The binder covers a patch of strands, loops and a short helical stretch on a cupin domain-containing (S)-ureidoglycine aminohydrolase protein from Brevibacterium. This surface is rich in acidic side chains, with some basic and nonpolar ones among them.

Target sequence: MSATEPIDTHEFPLDHEPVENWQRLEPAASAQEDSPTDRTLSETTTAFAELGTIAGAEYGLWEMSAGTMRDVEGDEVFLVISGTGRIEFDEPSRTDIELAPGSLVRLEEGMKTRWYTDDAPLRKLFIAPGEDGRVAPSPASDGQRALRQDS

Starting binder, a helical miniprotein of 68 residues: MEKAKKLVEELGKLNLSRAEMKAAKKEVLKVLGEETPDASPDEQYDMAAYILAFFNEVYREYMRRQAQ

The structures and outcomes here all come from computer prediction, and no experiment has confirmed them. Each candidate makes one or two swaps in the best binder so far, called the parent sequence, and is compared with it. Residues belong to the binder unless marked as the target's.

## Candidate 1

What happens when Lys26 changes to Gln and Leu52 to Met?

Prediction: The modelled interaction is essentially unchanged, so the parent sequence stays. Position 26, in helix 2, has no steady target contact either way. In helix 3, methionine rests on target Val72 as leucine does, suggesting that either flexible, nonpolar chain serves.

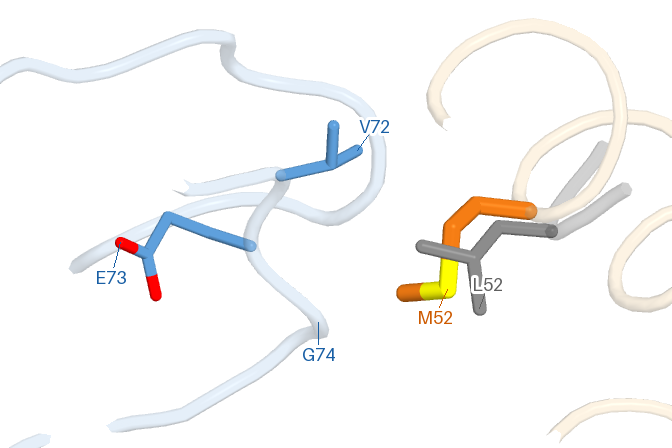
Leu52 to Met near target Val72, with the old side chain gray, the new one orange and target residues blue. Each close-up shows one of several predicted models, with close polar atoms joined by dashes; the description keeps to bonds found in a majority of the models.

## Candidate 2

What about Tyr59 to His with Met63 to Tyr, both in helix 3?

Prediction: Predicted binding is stronger, and both swaps are kept. Met63 lies against target Gly133 and Tyr59 grazes it, while neither replacement makes a steady contact. The binder shifts, but the contacts do not explain the gain.

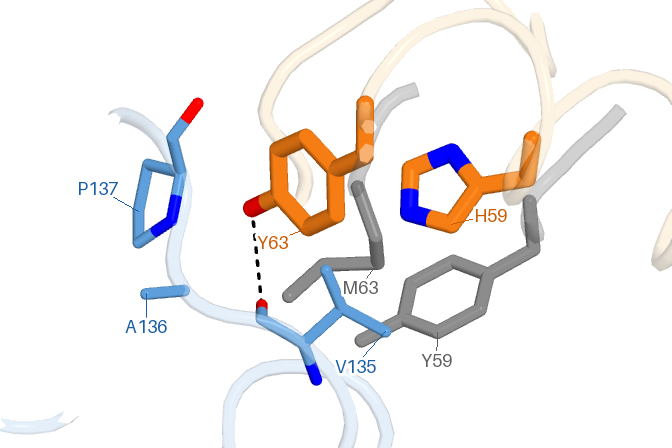
Tyr59 to His and Met63 to Tyr near target Val135, Ala136 and Pro137, with the old binder overlaid on the new pose.

## Candidate 3

How does Lys22 to Arg, in helix 2, fare?

Prediction: The swap is expected to help and joins the parent sequence. Lysine forms a salt bridge with target Glu58. Arginine keeps it, also pairs with target Glu50 and packs against target Phe48. Its broad, flat, charged tip probably suits this mix of acids and an aromatic ring.

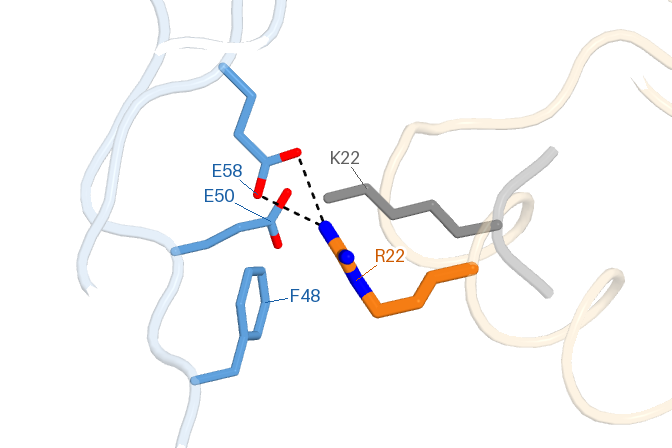
Lys22 to Arg with target Phe48, Glu50 and Glu58.

## Candidate 4

What do Ala19 to Met and Asp46 to Ser do together?

Prediction: The modelled interaction gets weaker, and neither is kept. Position 19 has no steady contact before or after. Asp46 in helix 3 pairs with target Lys112, which neutral serine only brushes, and Arg22 loses its salt bridges too. The missing charge pairs are a plausible cause.

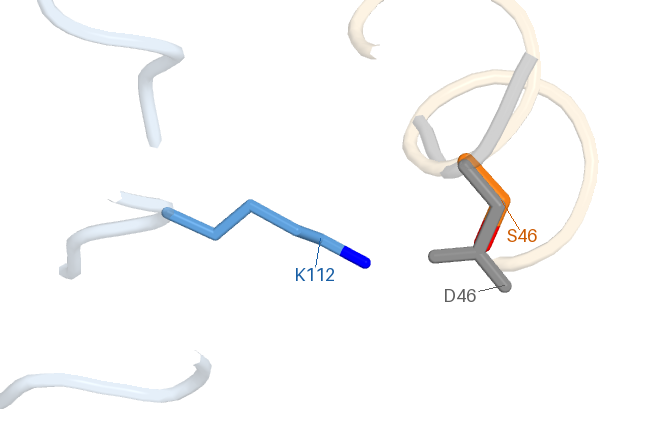
Asp46 to Ser beside target Lys112.

## Candidate 5

What comes of Ala49 to Met in helix 3?

Prediction: A large predicted loss rules it out. Both side chains touch target Val72 and Lys112, but with methionine, Arg22 loses target Glu50. The extra bulk may disturb a close fit.

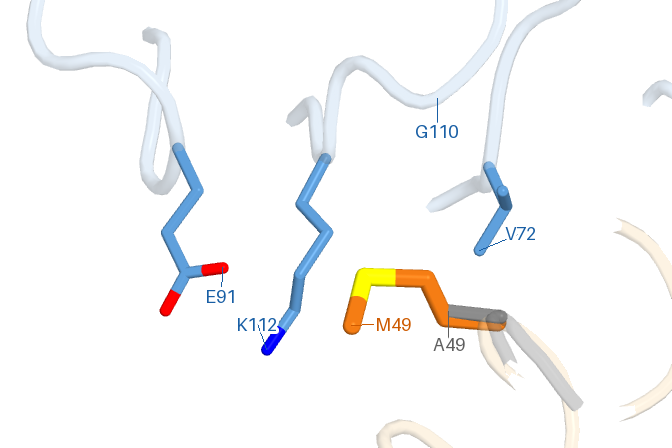
Ala49 to Met near target Val72 and Lys112.

## Candidate 6

What if Gln44 changes to Ala and Tyr45 to Arg, side by side in helix 3?

Prediction: Predicted binding is much weaker, so both are dropped. Position 44 still touches target Trp22. Tyr45 nestles among target Trp22, Arg70, Asp71, Val72 and Lys112, hydrogen bonding to the backbone of target Asp71 and Thr113. Arginine gains a salt bridge with target Asp90 but loses Asp71 and sits near target Arg70 and Arg114. Like charges may repel here, though neither swap is tested alone.

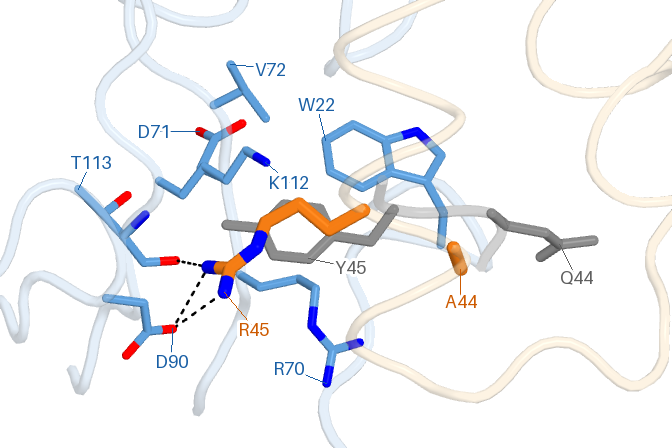
Gln44 to Ala and Tyr45 to Arg among target Trp22, Arg70, Asp90 and Lys112.

## Candidate 7

What follows from Ala48 to Glu in helix 3?

Prediction: It is expected to hurt badly and is discarded. Alanine lies against target Trp22, whereas with glutamate the binder cannot be placed reliably. A larger, charged group probably fits poorly against that ring.

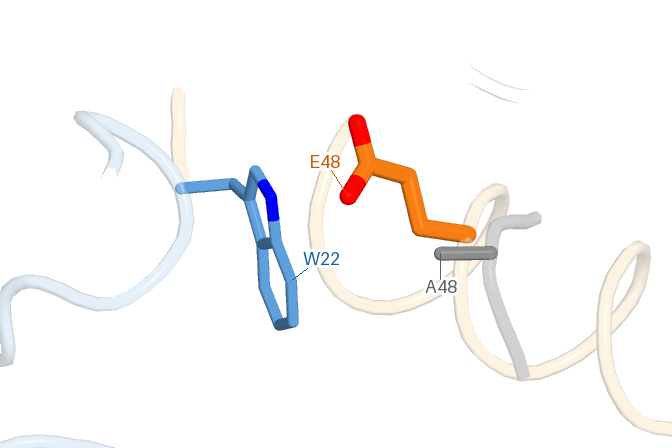
Ala48 to Glu beside target Trp22.

## Candidate 8

How does the binder respond to Arg60 to Asn in helix 3?

Prediction: The modelled interaction gets far weaker, and arginine stays. Arg60 forms a salt bridge with target Glu109, while short, neutral asparagine finds no steady partner and the binder shifts. Reach and positive charge both seem useful here.

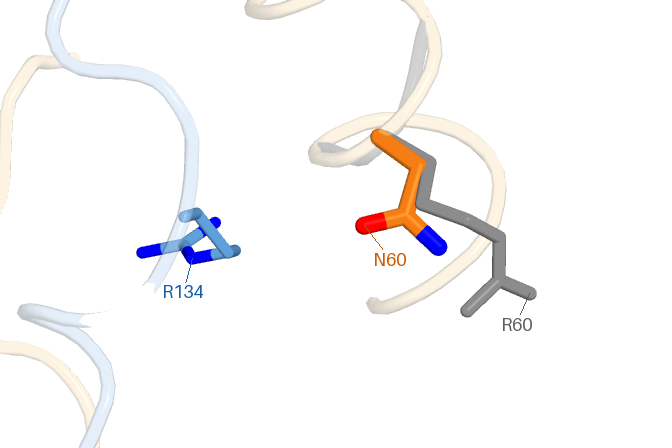
Arg60 to Asn near target Arg134, with the old binder overlaid on the new pose.

## Candidate 9

What is the effect of Arg22 to Phe with Tyr45 to Trp?

Prediction: The pair brings a steep predicted loss and is set aside. Phe22 keeps the packing on target Phe48 but cannot form salt bridges with target Glu50 and Glu58. The bulkier Trp45 loses target Val72 and reaches target Asp90 and Arg114. Either change could be responsible.

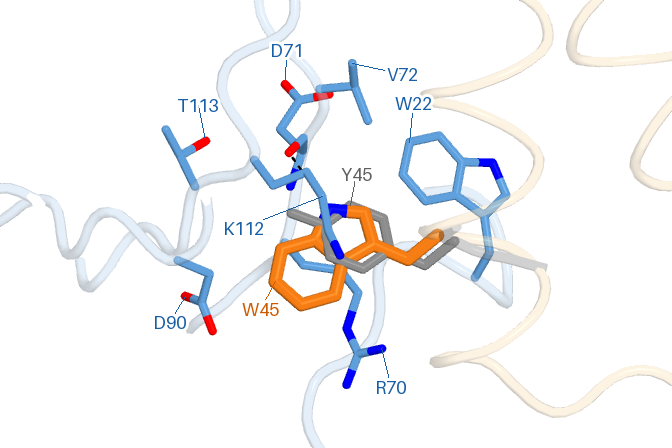
Tyr45 to Trp among target Trp22, Arg70, Val72 and Asp90.

## Candidate 10

Where do Met21 to Gln and Ala48 to Leu lead?

Prediction: Predicted binding is far weaker, leaving the parent sequence in place. Position 21 in helix 2 has no steady contact in either form. Leu48 touches target Trp22 as alanine does, but the binder moves and Arg18 loses its hydrogen bond to the backbone of target Gly56. Crowding at 48 is the likelier cause.

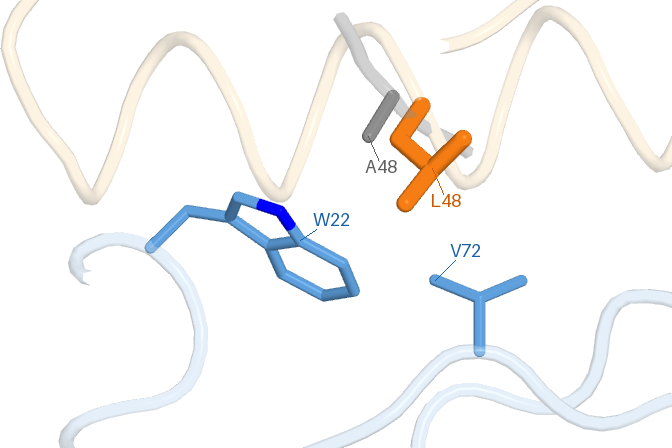
Ala48 to Leu near target Trp22 and Val72.

## Candidate 11

What does Gln44 to Tyr do?

Prediction: This swap is expected to hurt and is not kept. Both residues lie against target Trp22, but with tyrosine the binder shifts and Leu52 leaves target Val72. The rigid ring may be harder to accommodate.

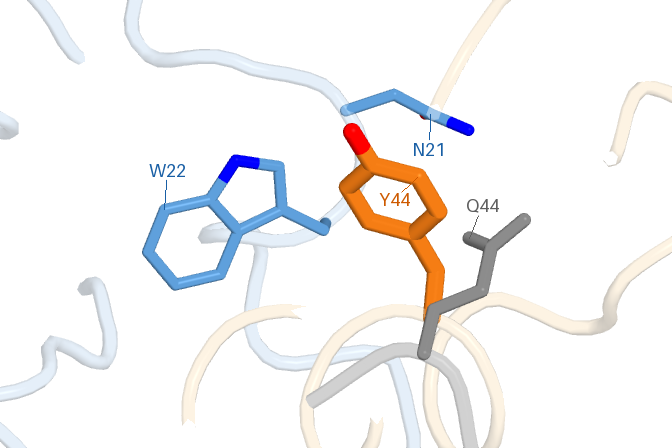
Gln44 to Tyr beside target Asn21 and Trp22.

## Candidate 12

And Ala48 to Phe?

Prediction: The modelled interaction gets much weaker, so alanine remains. Phenylalanine also touches target Trp22, but the binder moves and Leu52 loses target Val72. With glutamate and leucine also faring poorly, size looks like the shared problem.

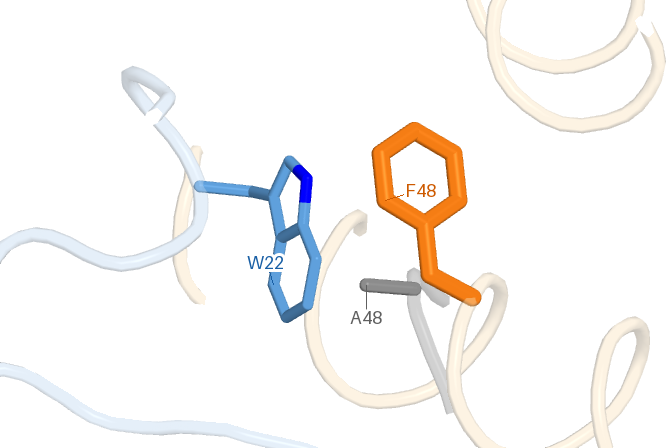
Ala48 to Phe against target Trp22.

## Candidate 13

How do Arg22 to Lys and Ala48 to Leu fare together?

Prediction: They give a large predicted loss and are dropped. Lys22 holds target Glu58 but gives up target Glu50 and Phe48. Leu48 adds target Val72 to its contact with target Trp22, while Leu52 loses Val72. Both swaps probably contribute, given the earlier results at these positions.

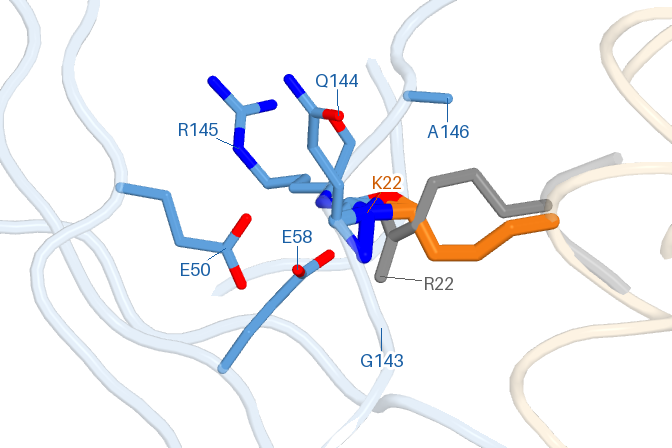
Arg22 to Lys with target Glu50 and Glu58, with the old binder overlaid on the new pose.

## Candidate 14

What happens with Arg18 to Ile in helix 2 and Asn56 to Ile in helix 3?

Prediction: Predicted binding is much weaker, and neither swap is carried forward. In the parent sequence, Arg18 hydrogen bonds to the backbone of target Gly56, and Asn56 to target Glu109. Isoleucine's side chain can make neither bond, which may be why no reliable placement emerges.

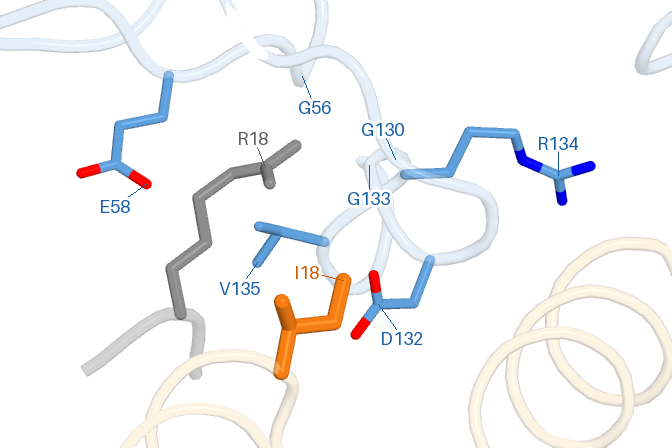
Arg18 to Ile near target Gly56 and Glu58, with the candidate overlaid on the earlier design's pose.

## Candidate 15

What about Leu29 to Phe in helix 2 with Arg64 to Gln in helix 3?

Prediction: The pair is expected to hurt, so the parent sequence stands. Phe29 presses on target Trp22, which leucine only skims, and position 64 has no steady contact either way. The binder shifts and Ala49 loses target Val72 and Lys112, so the added packing may come at a cost elsewhere.

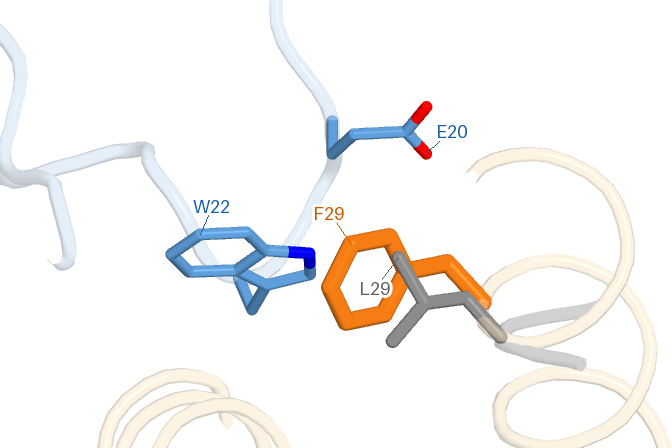
Leu29 to Phe near target Glu20 and Trp22.

## Candidate 16

What results from Pro41 to Leu and Tyr45 to Phe, both in helix 3?

Prediction: There is a predicted gain, and both swaps enter the parent sequence. Position 41 trades a backbone hydrogen bond with target Arg70 for packing along the target loop at Arg24, Glu26 and Pro27. Phe45 keeps tyrosine's packing partners without its hydrogen bonds. As the binder shifts, Arg18 pairs with target Glu58 and Leu29 settles on target Trp22, while Asp46 and Ala49 lose their contacts. Better nonpolar packing may outweigh these losses, though neither swap can take sole credit.

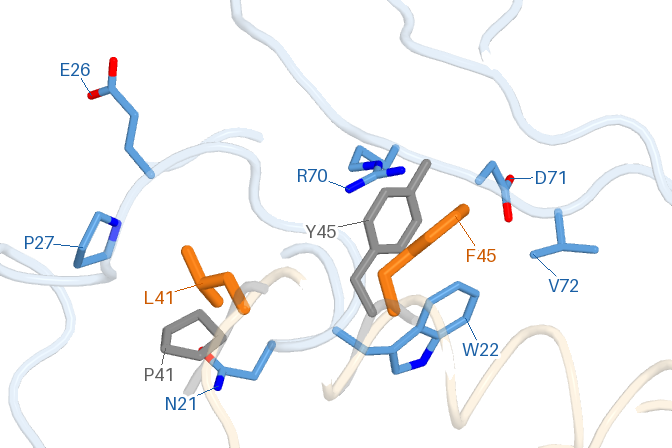
Pro41 to Leu and Tyr45 to Phe among target Trp22, Glu26, Pro27, Arg70 and Val72.

## Candidate 17

What do Arg18 to Pro and Ala19 to Ser do in helix 2?

Prediction: The modelled interaction gets weaker, and both are discarded. Arg18 bonds to target Glu58 and the backbone of target Pro129, but neither replacement has a steady contact. Arg22 also abandons its partners for target Glu131. Losing a charge and inserting proline may unsettle this helix.

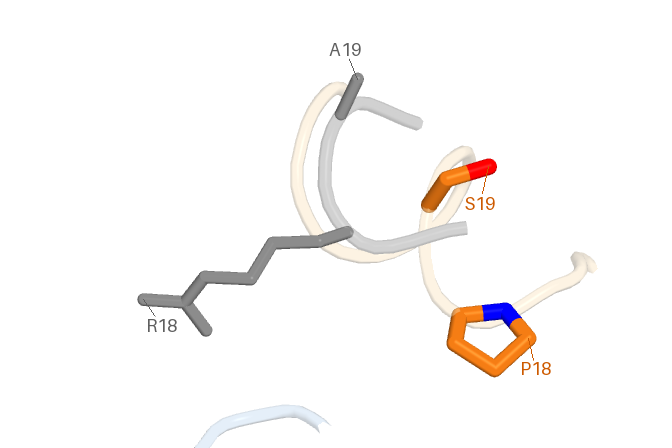
Arg18 to Pro and Ala19 to Ser, with the old binder overlaid on the new pose and no target residue close enough to draw.

## Candidate 18

How does Leu52 to Ile fare?

Prediction: Predicted binding is weaker, so leucine stays. Leu52 now rests on target Trp22, whereas isoleucine touches target Val72, and Arg18 loses its salt bridge with target Glu58. Since methionine is tolerated in candidate 1, branching close to the backbone may be the difficulty.

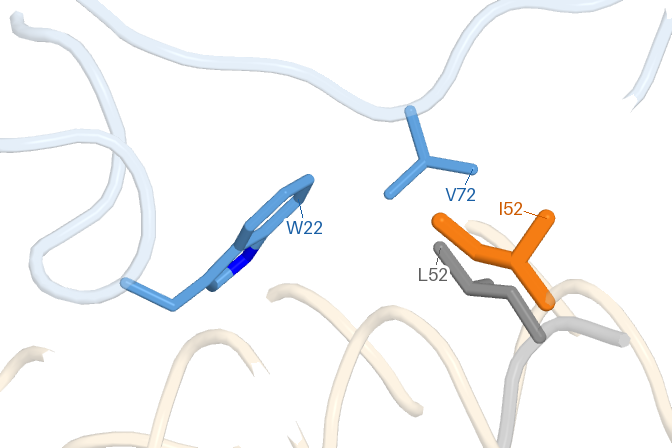
Leu52 to Ile with target Trp22 and Val72.

## What the target wants

Candidate 16 is the best design, with a confidently modelled interface and far stronger predicted binding than the start. It carries Lys22 to Arg, Pro41 to Leu, Tyr45 to Phe, Tyr59 to His and Met63 to Tyr.

Final sequence: MEKAKKLVEELGKLNLSRAEMRAAKKEVLKVLGEETPDASLDEQFDMAAYILAFFNEVHREYYRRQAQ

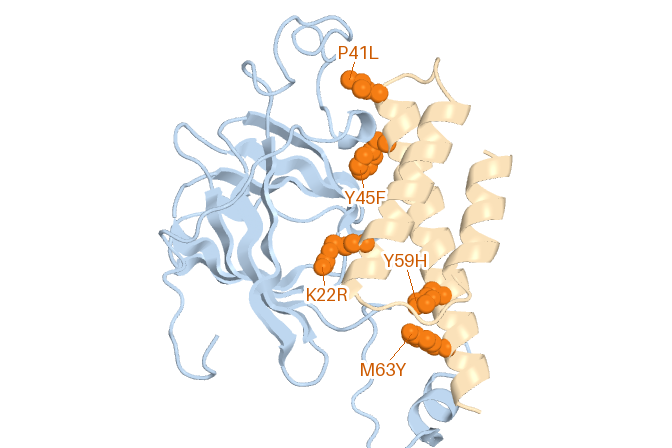
The final complex, with the target pale blue, the binder pale orange and side chains that differ from the start as orange spheres.

The predictions favor a close fit around target Trp22, made by Leu29, Gln44, Phe45, a small Ala48 and Leu52. Phe45 also packs on target Arg70, Val72 and Lys112, and Leu41 covers the nearby loop.

Around this core, they favor complementary charges and hydrogen bonds: Arg18 and Arg22 against target Glu58, with Arg22 also reaching target Glu50; Asn56 and Arg60 against target Glu109; Asp42 against target Arg70; and Tyr63 against target Glu131.

They disfavor bulk at 48 and 49, tyrosine at 44, isoleucine at 52 and asparagine at 60. Arginine or tryptophan at 45 and uncharged residues at 18 or 22 also look best avoided, although that evidence comes only from paired swaps.